Designing a minibinder against phosphoglucomutase

The target is phosphoglucomutase from a bioreactor metagenome, possibly a single domain of it.

Target sequence: MLAAEACIAYGERGMTLADALEEIYETYGYFSESVKSYTLEGKEGMEQIAGCMQKLRMAPPEAFAAILVDEYEDYLSGERTHRGGEKSALALPKNDTLRWLLADESWIVIRPSGTEPKLKLYIGARAKTKAELDATLRQLMQDVDARLKGYLA

Starting binder sequence: GLTIIVQVVDEDGRLRAALRDVRVSVDDRGRVRVEIDGKTLEAPAEIRSVPPGRPSRPFPQPLSDDIMVVVRIRRDPNGDPTVIVRIIVDDDD

Computed backbone of the complex, before any changes:
């Protein structure tokens, strides 16, 4: 399915694309995502990024913006850690990616770019209202960004 | 029936960014597969393994440097399943 299916649905009811999107959110919950890249330089930048990933792995956060982590996944080790310490194996191919699934269905993915000295941060959230969603995304971004800037320095 | 909702969004979660070759399919076992520009990923959960009444947990997975895919599966207690696929395009080049 493409964005075209959403356009077809809104066209049949005299709705704009924005109205059709809002109807989906009201039906299935509001969810949105935010992305930030941290671009460094050269081999020194690559080492700063590797150090950042190591620091996150050595002490993975148990909460972000006061929202508890339900699962922490390290795709390089292939291990999922549940809240409380229970571990299980990941079935996905190994790569240098860290993922946190939070108690409110928010999530955080942090990974280096393949060949550039760039670290990518993805944050997603879900809430019952747009206002709650926007606040959650802002709070999560603020928390994670501060941590990453500290580790990259 | 099965409903599949696909949304392509930008870095701020706003609906946009046309991807020319997006295909979402569900196999005989209820496994969701997403293909974008010849690259594929497979959601770890099958539709029939998702309990009725609660949505599945999100499955965010990078497909490429510029594309993140998040799959959610929801089953009504008495109704058909819905697969929601969010495709985040991170065009910063």
């Amino acid at each position: 399915m493409l964005a075209a299916e959403a356009c077809i649905a809104y066209g049949e009811r005299g709705m704009t694309l924005a109205d059709a999107l809002e109807e989906i959110y009201e039906t299935y919950g509001y969810f949105s995502e935010s992305v930030k890249s941290y671009t460094l330089e050269g081999k020194e930048g690559m080492e700063q990024i590797a150090g950042c990933m190591q620091k996150l792995r050595m002490a993975p956060p148990e909460a972000f913006a006061a929202i508890l982590v339900d699962e922490y996944e390290d795709y390089l080790s292939g291990e999922r850690t549940h809240r409380g310490g229970e571990k299980s194996a990941l079935a996905l191919p190994k790569n240098d990616t860290l993922r946190w699934l939070l108690a409110d269905e928010s999530w955080i993915v942090i990974r280096p770019s393949g060949t550039e000295p760039k670290l990518k941060l993805y944050i997603g959230a879900r809430a019952k209202t747009k206002a709650e969603l926007d606040a959650t995304l802002r709070q999560l971004m603020q928390d994670v960004d501060a941590r990453l800037k500290g580790y990259l320095a | 029936g099965l409903t599949i909702i696909v949304q392509v969004v930008d870095e701020d979660g706003r609906l946009r960014a046309a991807l020319r070759d997006v295909r979402v399919s569900v196999d005989d076992r209820g496994r969701v597969r997403v293909e974008i520009d010849g690259k594929t990923l497979e959601a770890p959960a099958e539709i029939r393994s998702v309990p009725p009444g609660r949505p599945s947990r999100p499955f965010p997975q990078p497909l490429s440097d510029d594309i993140m895919v998040v799959v959610r599966i929801r089953r009504d207690p008495n109704g058909d399943p819905t697969v929601i696929v969010r495709i985040i395009v991170d065009d910063d080049d």

All structures and binding outcomes described here are computed predictions, not measurements.

Round 1 changes the binder's Asp12 to Gly and Pro60 to Arg. The predicted effect on binding is neutral, so the starting design remains the incumbent, the best so far. Pro60 rests against target Arg99, Leu101, Trp107 and Val109. Arginine keeps the Trp107 contact and a backbone hydrogen bond to Arg99, but brings like charges together. New hydrogen bonds and a salt bridge from binder Arg54 to target Glu105 may compensate. Position 12 stays peripheral.

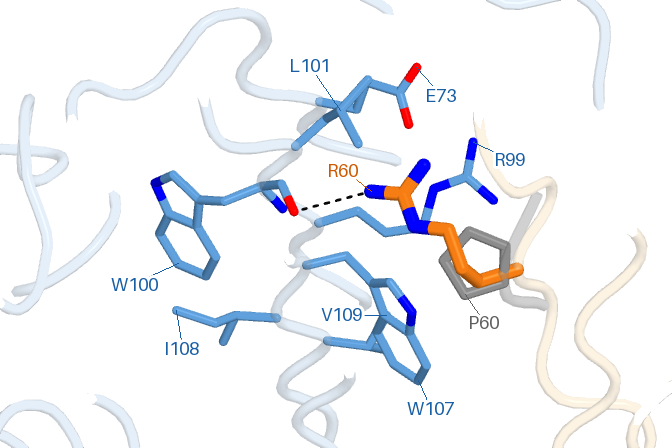
Pro60 to Arg near target Arg99, Trp100 and Trp107, with the old side chain gray, the new one orange and target residues blue. Throughout, dashed lines are the polar contacts of just the one model drawn; the text follows the consensus of the predictions, so the two can differ.

Round 2 tries Phe59 to Gln and Gln61 to Leu. Judged against the incumbent, the pair confers no change in predicted binding and is not kept. Position 59 gives up most of its contact with target Arg99, which suggests the ring is dispensable. Leu61, like the glutamine before it, only grazes target Leu92.

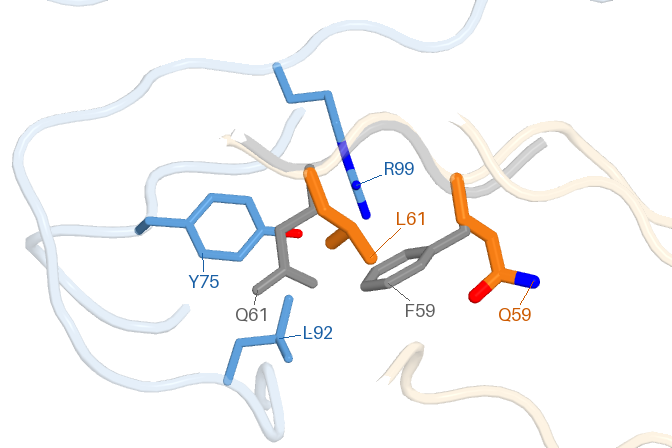
Phe59 to Gln and Gln61 to Leu beside target Tyr75, Leu92 and Arg99.

In round 3, modelling of Gly13 to Arg and Arg74 to Gln places the variant level with the incumbent, which stays. The binder shifts, and Arg13 settles against target Glu33. Gln74 keeps the contact with target Tyr28 while removing a positive charge near target Arg126. Relieving that repulsion brings no net gain in this pairing.

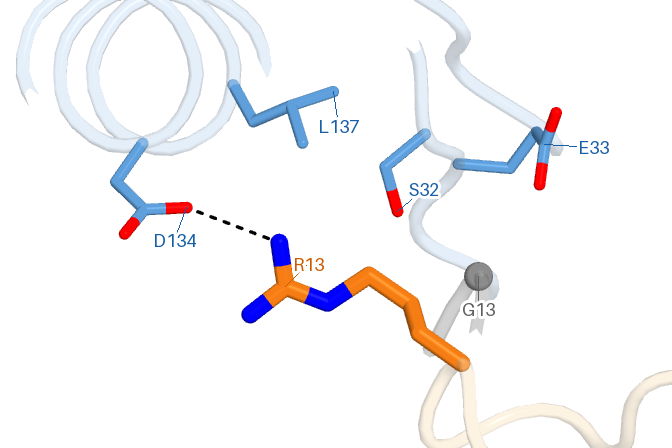
Gly13 to Arg near target Ser32 and Glu33.

Introduced in round 4, Pro62 to Asp and Asp90 to Phe are a predicted setback for binding. Position 62 trades its packing against target Arg111 for a salt bridge to Lys120 and a hydrogen bond to Tyr122. Phe90 finds no stable partner, whereas the aspartate touched target Val35 and paired with Lys120. Binder Ser64, Asp65 and Asp66 also lose polar links to target Arg111 or Lys120, so disruption around this basic patch may explain the decline.

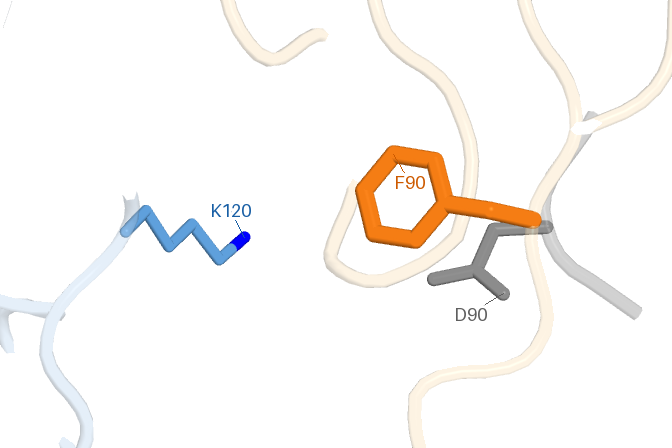
Asp90 to Phe near target Lys120, with the old binder laid onto the new pose.

Round 5 changes Gly13 to Asn and Asp65 to Tyr. The computed effect on binding is strongly negative, and the variant cannot be placed on the target with confidence. Gly13 made little contact, but Asp65 formed a salt bridge with target Arg111 and hydrogen bonds to Arg111, Ser113 and Lys120. A bulky, uncharged ring at that site is the likelier cause, though the substitutions are not tested separately.

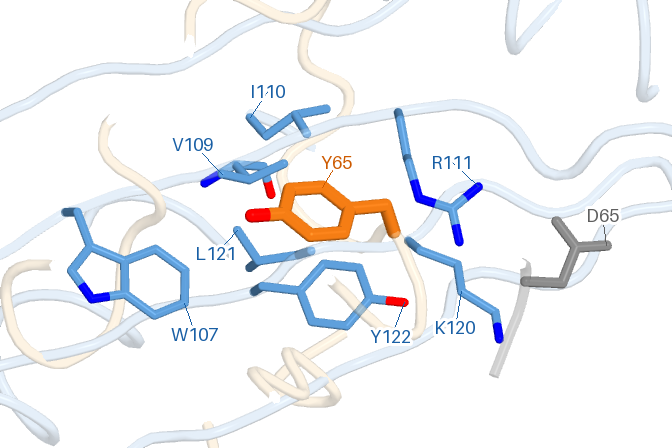
Asp65 to Tyr laid onto the earlier design's pose, near target Arg111, Lys120 and Tyr122.

Round 6 brings Pro58 to Met and Val70 to Trp. Compared with the incumbent, they confer greatly diminished predicted binding. Both original residues lie against target Trp107, and neither replacement does: Met58 has no lasting contact, and Trp70 meets target Phe31. The binder moves, its Arg72 leaves Phe31, and its Asp65 loses the salt bridge to target Arg111. The larger side chains may not fit around Trp107.

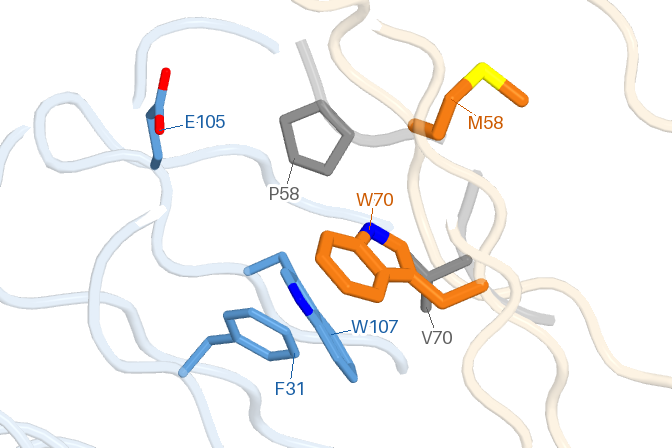
Pro58 to Met and Val70 to Trp with target Phe31, Glu105 and Trp107.

In round 7, modelling of Gly13 to Phe and Pro62 to Asp places the design below the incumbent. Phe13 gains packing along target Glu33, Ser34 and Val35, and Asp62 adds a salt bridge to target Arg111, while binder Glu11 stops packing against Val35. These contacts do not readily explain the drop. Both variants carrying Asp62 have fared worse, hinting that proline's rigidity matters more here than an extra charge pair.

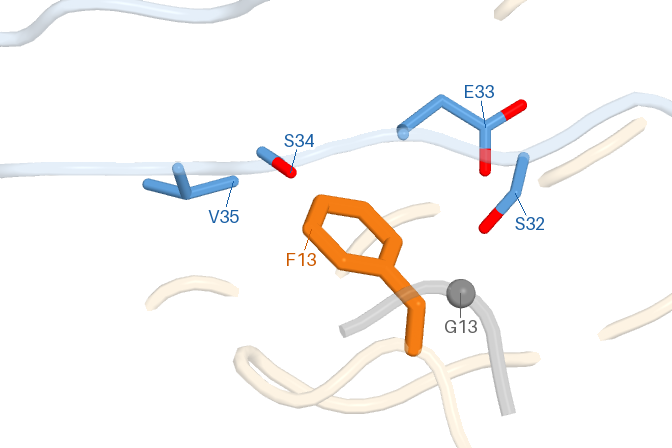
Gly13 to Phe alongside target Glu33, Ser34 and Val35.

Introduced in round 8, Val22 to Trp and Thr82 to Leu are neutral for predicted binding and are set aside. Tryptophan reaches target Cys7 from a position that had no regular contact. Meanwhile, Leu82 loses threonine's contact with target Tyr28, and binder Asp66 loses its salt bridge to target Lys120. The gain and losses may cancel.

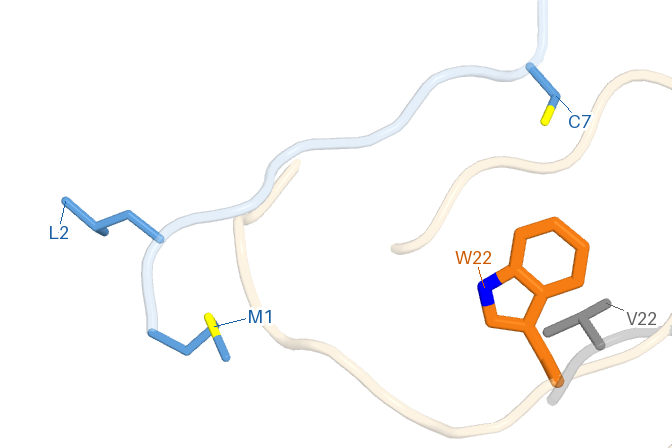
Val22 to Trp near target Met1, Leu2 and Cys7.

Round 9 changes Asp12 to Leu and Pro58 to Lys. The expected effect on binding is sharply negative. Lys58 still touches target Trp107 and even forms a salt bridge and a hydrogen bond with Glu105. However, position 12 loses its faint contact, and binder Ile84 comes away from target Phe31. Proline restricts the backbone, so one reading is that the loop needs a shape that lysine cannot hold, although Leu12 may share the blame.

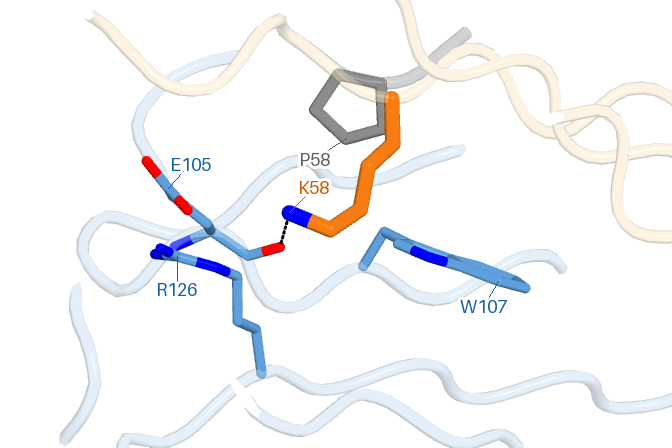
Pro58 to Lys with target Glu105, Trp107 and Arg126.

Round 10 tries Val6 to Ile and Asp12 to Ala. Judged against the incumbent, they leave computed binding unchanged, and the starting design stays. Position 6 remains off the interface, and position 12 still just brushes target Ser32 and Glu33. Elsewhere, binder Ile88 picks up target Trp107 while binder Leu15 lets go of target Leu17, apparently an even trade.

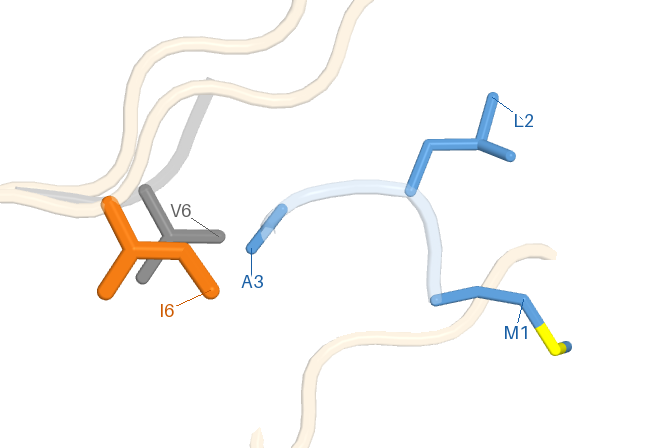
Val6 to Ile near target Met1, Leu2 and Ala3.

In round 11, modelling of Val22 to Ala and Arg74 to Phe places the variant above the incumbent, and both substitutions are carried forward. Position 22 has no stable contact before or after. Phe74 keeps the packing against target Tyr28 and removes the like charge near target Arg126. Glutamine also removed that charge in round 3 without a net benefit, so an aromatic ring beside Tyr28 may be what helps. A contribution from Ala22 cannot be excluded.

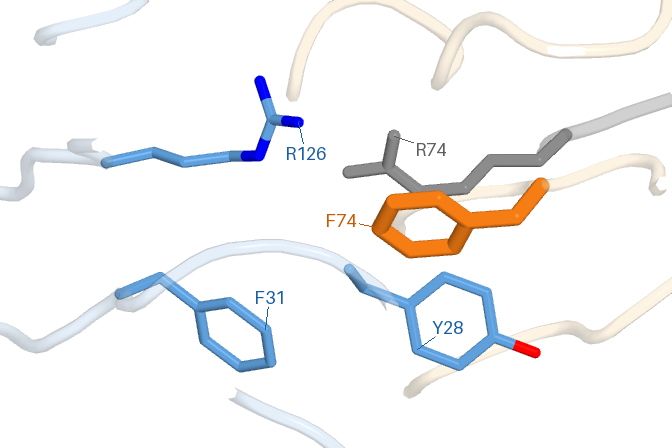
Arg74 to Phe with target Tyr28, Phe31 and Arg126.

Introduced into this new incumbent in round 12, Gly13 to Tyr and Val24 to Asn are a setback for predicted binding. Despite its size, tyrosine only skims target Ser32 and Glu33, as glycine did, and Asn24 loses a light touch on target Leu2. The binder repositions, gaining packing on target Phe31 and Ile24, but its Thr82 parts from target Tyr28 and its Leu15 from target Leu17. Those losses along the target's helical surface may outweigh the gains.

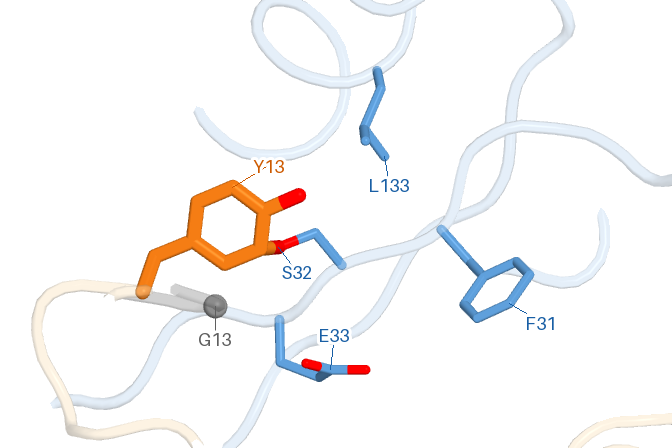
Gly13 to Tyr near target Phe31, Ser32 and Glu33.

Round 13 changes Pro55 to Ser and Gln61 to Met. The predicted effect on binding is positive, and this design becomes the incumbent. Where proline simply leaned on target Arg126, serine forms a hydrogen bond with it. Methionine, flexible and nonpolar, lies against target Tyr75, which glutamine hardly reached and leucine missed in round 2. Binder Pro62 also gains target Thr97 and Val109, while binder Arg86 loses a hydrogen bond to target Tyr25. Either substitution, or both, could supply the benefit.

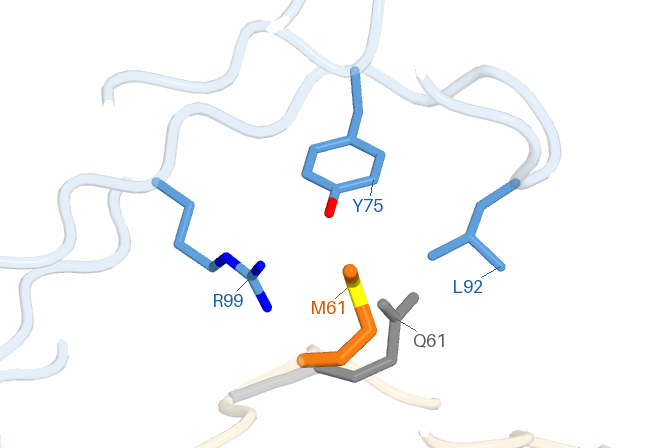
Gln61 to Met with target Tyr75, Leu92 and Arg99.

Round 14 pairs Arg23 to Lys with Pro58 to Lys. Against the incumbent, they confer much weaker predicted binding. Position 23 stays away from the interface. Lys58 retains target Glu105 and Trp107 but loses Leu101. The pose changes, separating binder Arg57 from target Glu71 and Leu101, and binder Pro62 from target Thr97. Every variant replacing Pro58 has now fallen steeply, each with a different partner substitution, which points to the proline as a support for this loop.

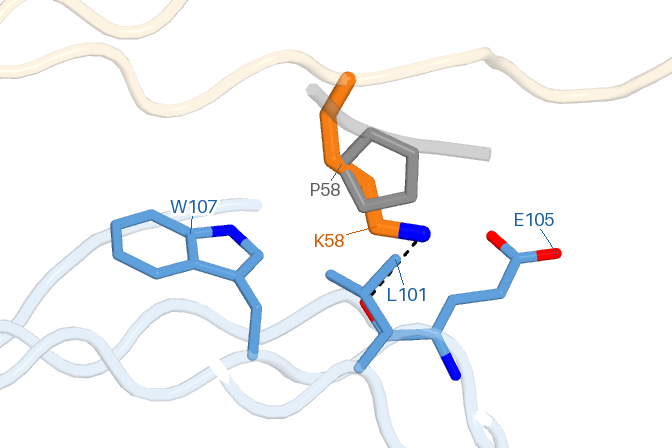
Pro58 to Lys beside target Leu101, Glu105 and Trp107.

In round 15, modelling of Asp21 to Phe and Arg86 to Tyr puts the design far below the incumbent. Phe21 gains only a glancing contact with target Ile8. Arg86 lay against target Phe31 and formed a salt bridge with Glu33; tyrosine still touches Glu33 but cannot complement its charge. The binder shifts and, despite some new contacts, its Pro62 leaves target Thr97 and Val109 and its Asp65 loses the salt bridge to target Arg111. Removing the arginine plausibly sets this off.

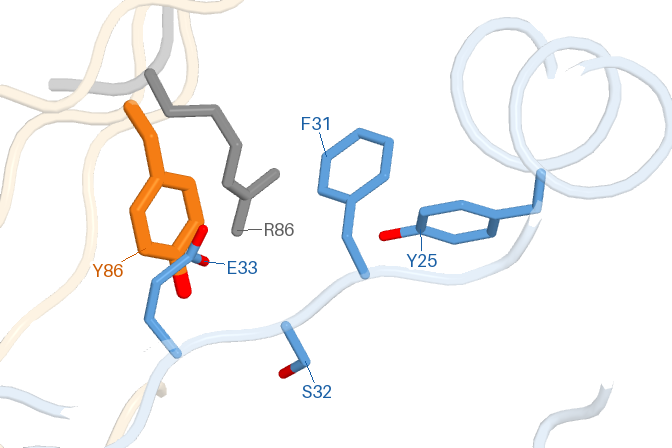
Arg86 to Tyr with target Tyr25, Phe31 and Glu33.

Introduced in round 16, Met68 to Phe and Asp93 to Gln are a predicted improvement for binding, and both are kept. Phe68 meets the same target residues as methionine, Trp107, Val109 and Tyr122, but a flat, rigid ring may fit this largely aromatic patch better. Gln93 comes just within reach of target Lys118. The binder also gains packing on target Leu17, Glu33 and Val35, while its Pro62 leaves Val109. Phe68 is the likelier contributor, though it is never tested alone.

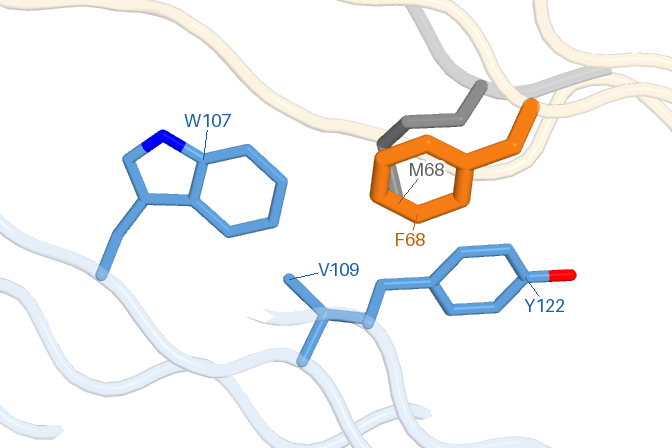
Met68 to Phe with target Trp107, Val109 and Tyr122.

Round 17 changes Ser49 to Asn and Arg72 to Val. The computed effect on binding is strongly negative. Position 49 has no persistent contact either way. Arg72 both lies against target Phe31 and pairs with Glu33, and the short, uncharged valine does neither. The binder moves, costing its Asp65 a hydrogen bond to target Ser113 and its Thr82 the contact with target Ile24.

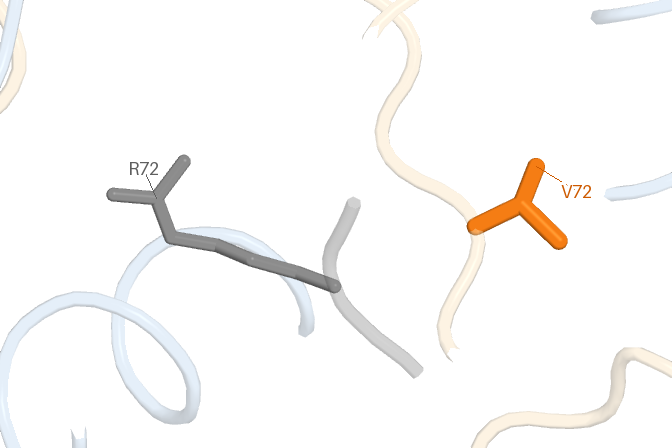
Arg72 to Val, with the old binder laid onto the new pose and no target residue close enough to draw.

Round 18 combines Arg72 to Val with Asp80 to Asn. Judged against the incumbent, they confer greatly diminished predicted binding, and no reliable bound arrangement emerges. Asp80 had no stable target partner, whereas Arg72 held target Phe31 and Glu33. Together with the previous round, this suggests that the site needs arginine's reach and charge.

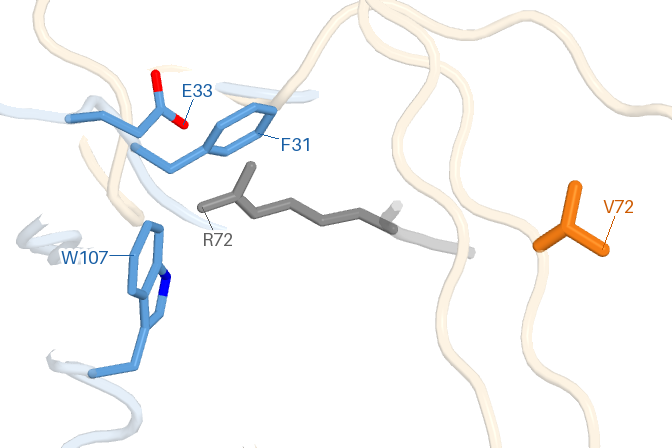
Arg72 to Val laid onto the earlier design's pose, near target Phe31, Glu33 and Trp107.

The best design overall is the one from round 16. It carries Val22 to Ala, Pro55 to Ser, Gln61 to Met, Met68 to Phe, Arg74 to Phe and Asp93 to Gln. Its predicted binding is far better than that of the start, and its interface is modelled with confidence.

Final binder sequence: GLTIIVQVVDEDGRLRAALRDARVSVDDRGRVRVEIDGKTLEAPAEIRSVPPGRSSRPFPMPLSDDIFVVVRIFRDPNGDPTVIVRIIVDDDQ

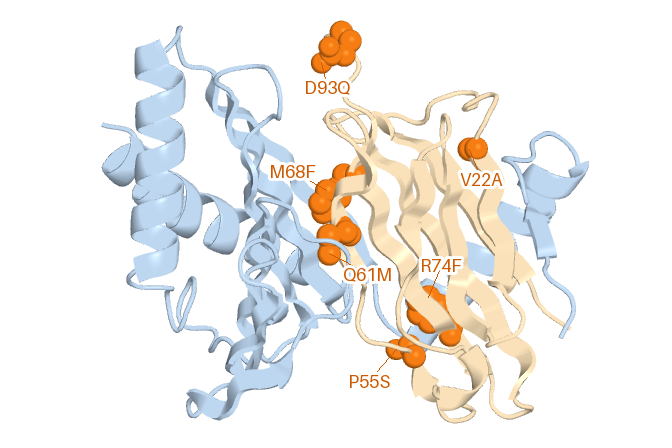
The final complex, with the target pale blue, the binder pale orange and side chains that differ from the start as orange spheres.

The predictions favor a binder that covers this target's aromatic and nonpolar patches with matching side chains. Binder Phe68 sits on target Trp107, Val109 and Tyr122, while binder Phe74, supported by Ile84, covers target Ile24, Tyr28 and Phe31. The favored design also sets Met61 against target Tyr75 and offers the small, polar Ser55 to target Arg126. Since substitutions arrived in pairs, their individual roles remain inferences.

The predictions also favor complementary charges: long, basic side chains at binder positions 72 and 86 for target Glu33, and aspartates at 65 for target Arg111 and at 90 for target Lys118 and Lys120. Binder Pro58 and Pro62 appear worth keeping, even when a replacement offers a new salt bridge. The changes to avoid are replacing those prolines and swapping the charged anchors for aromatic or short nonpolar residues, and possibly adding bulk at binder Val70 or a ring at Gly13.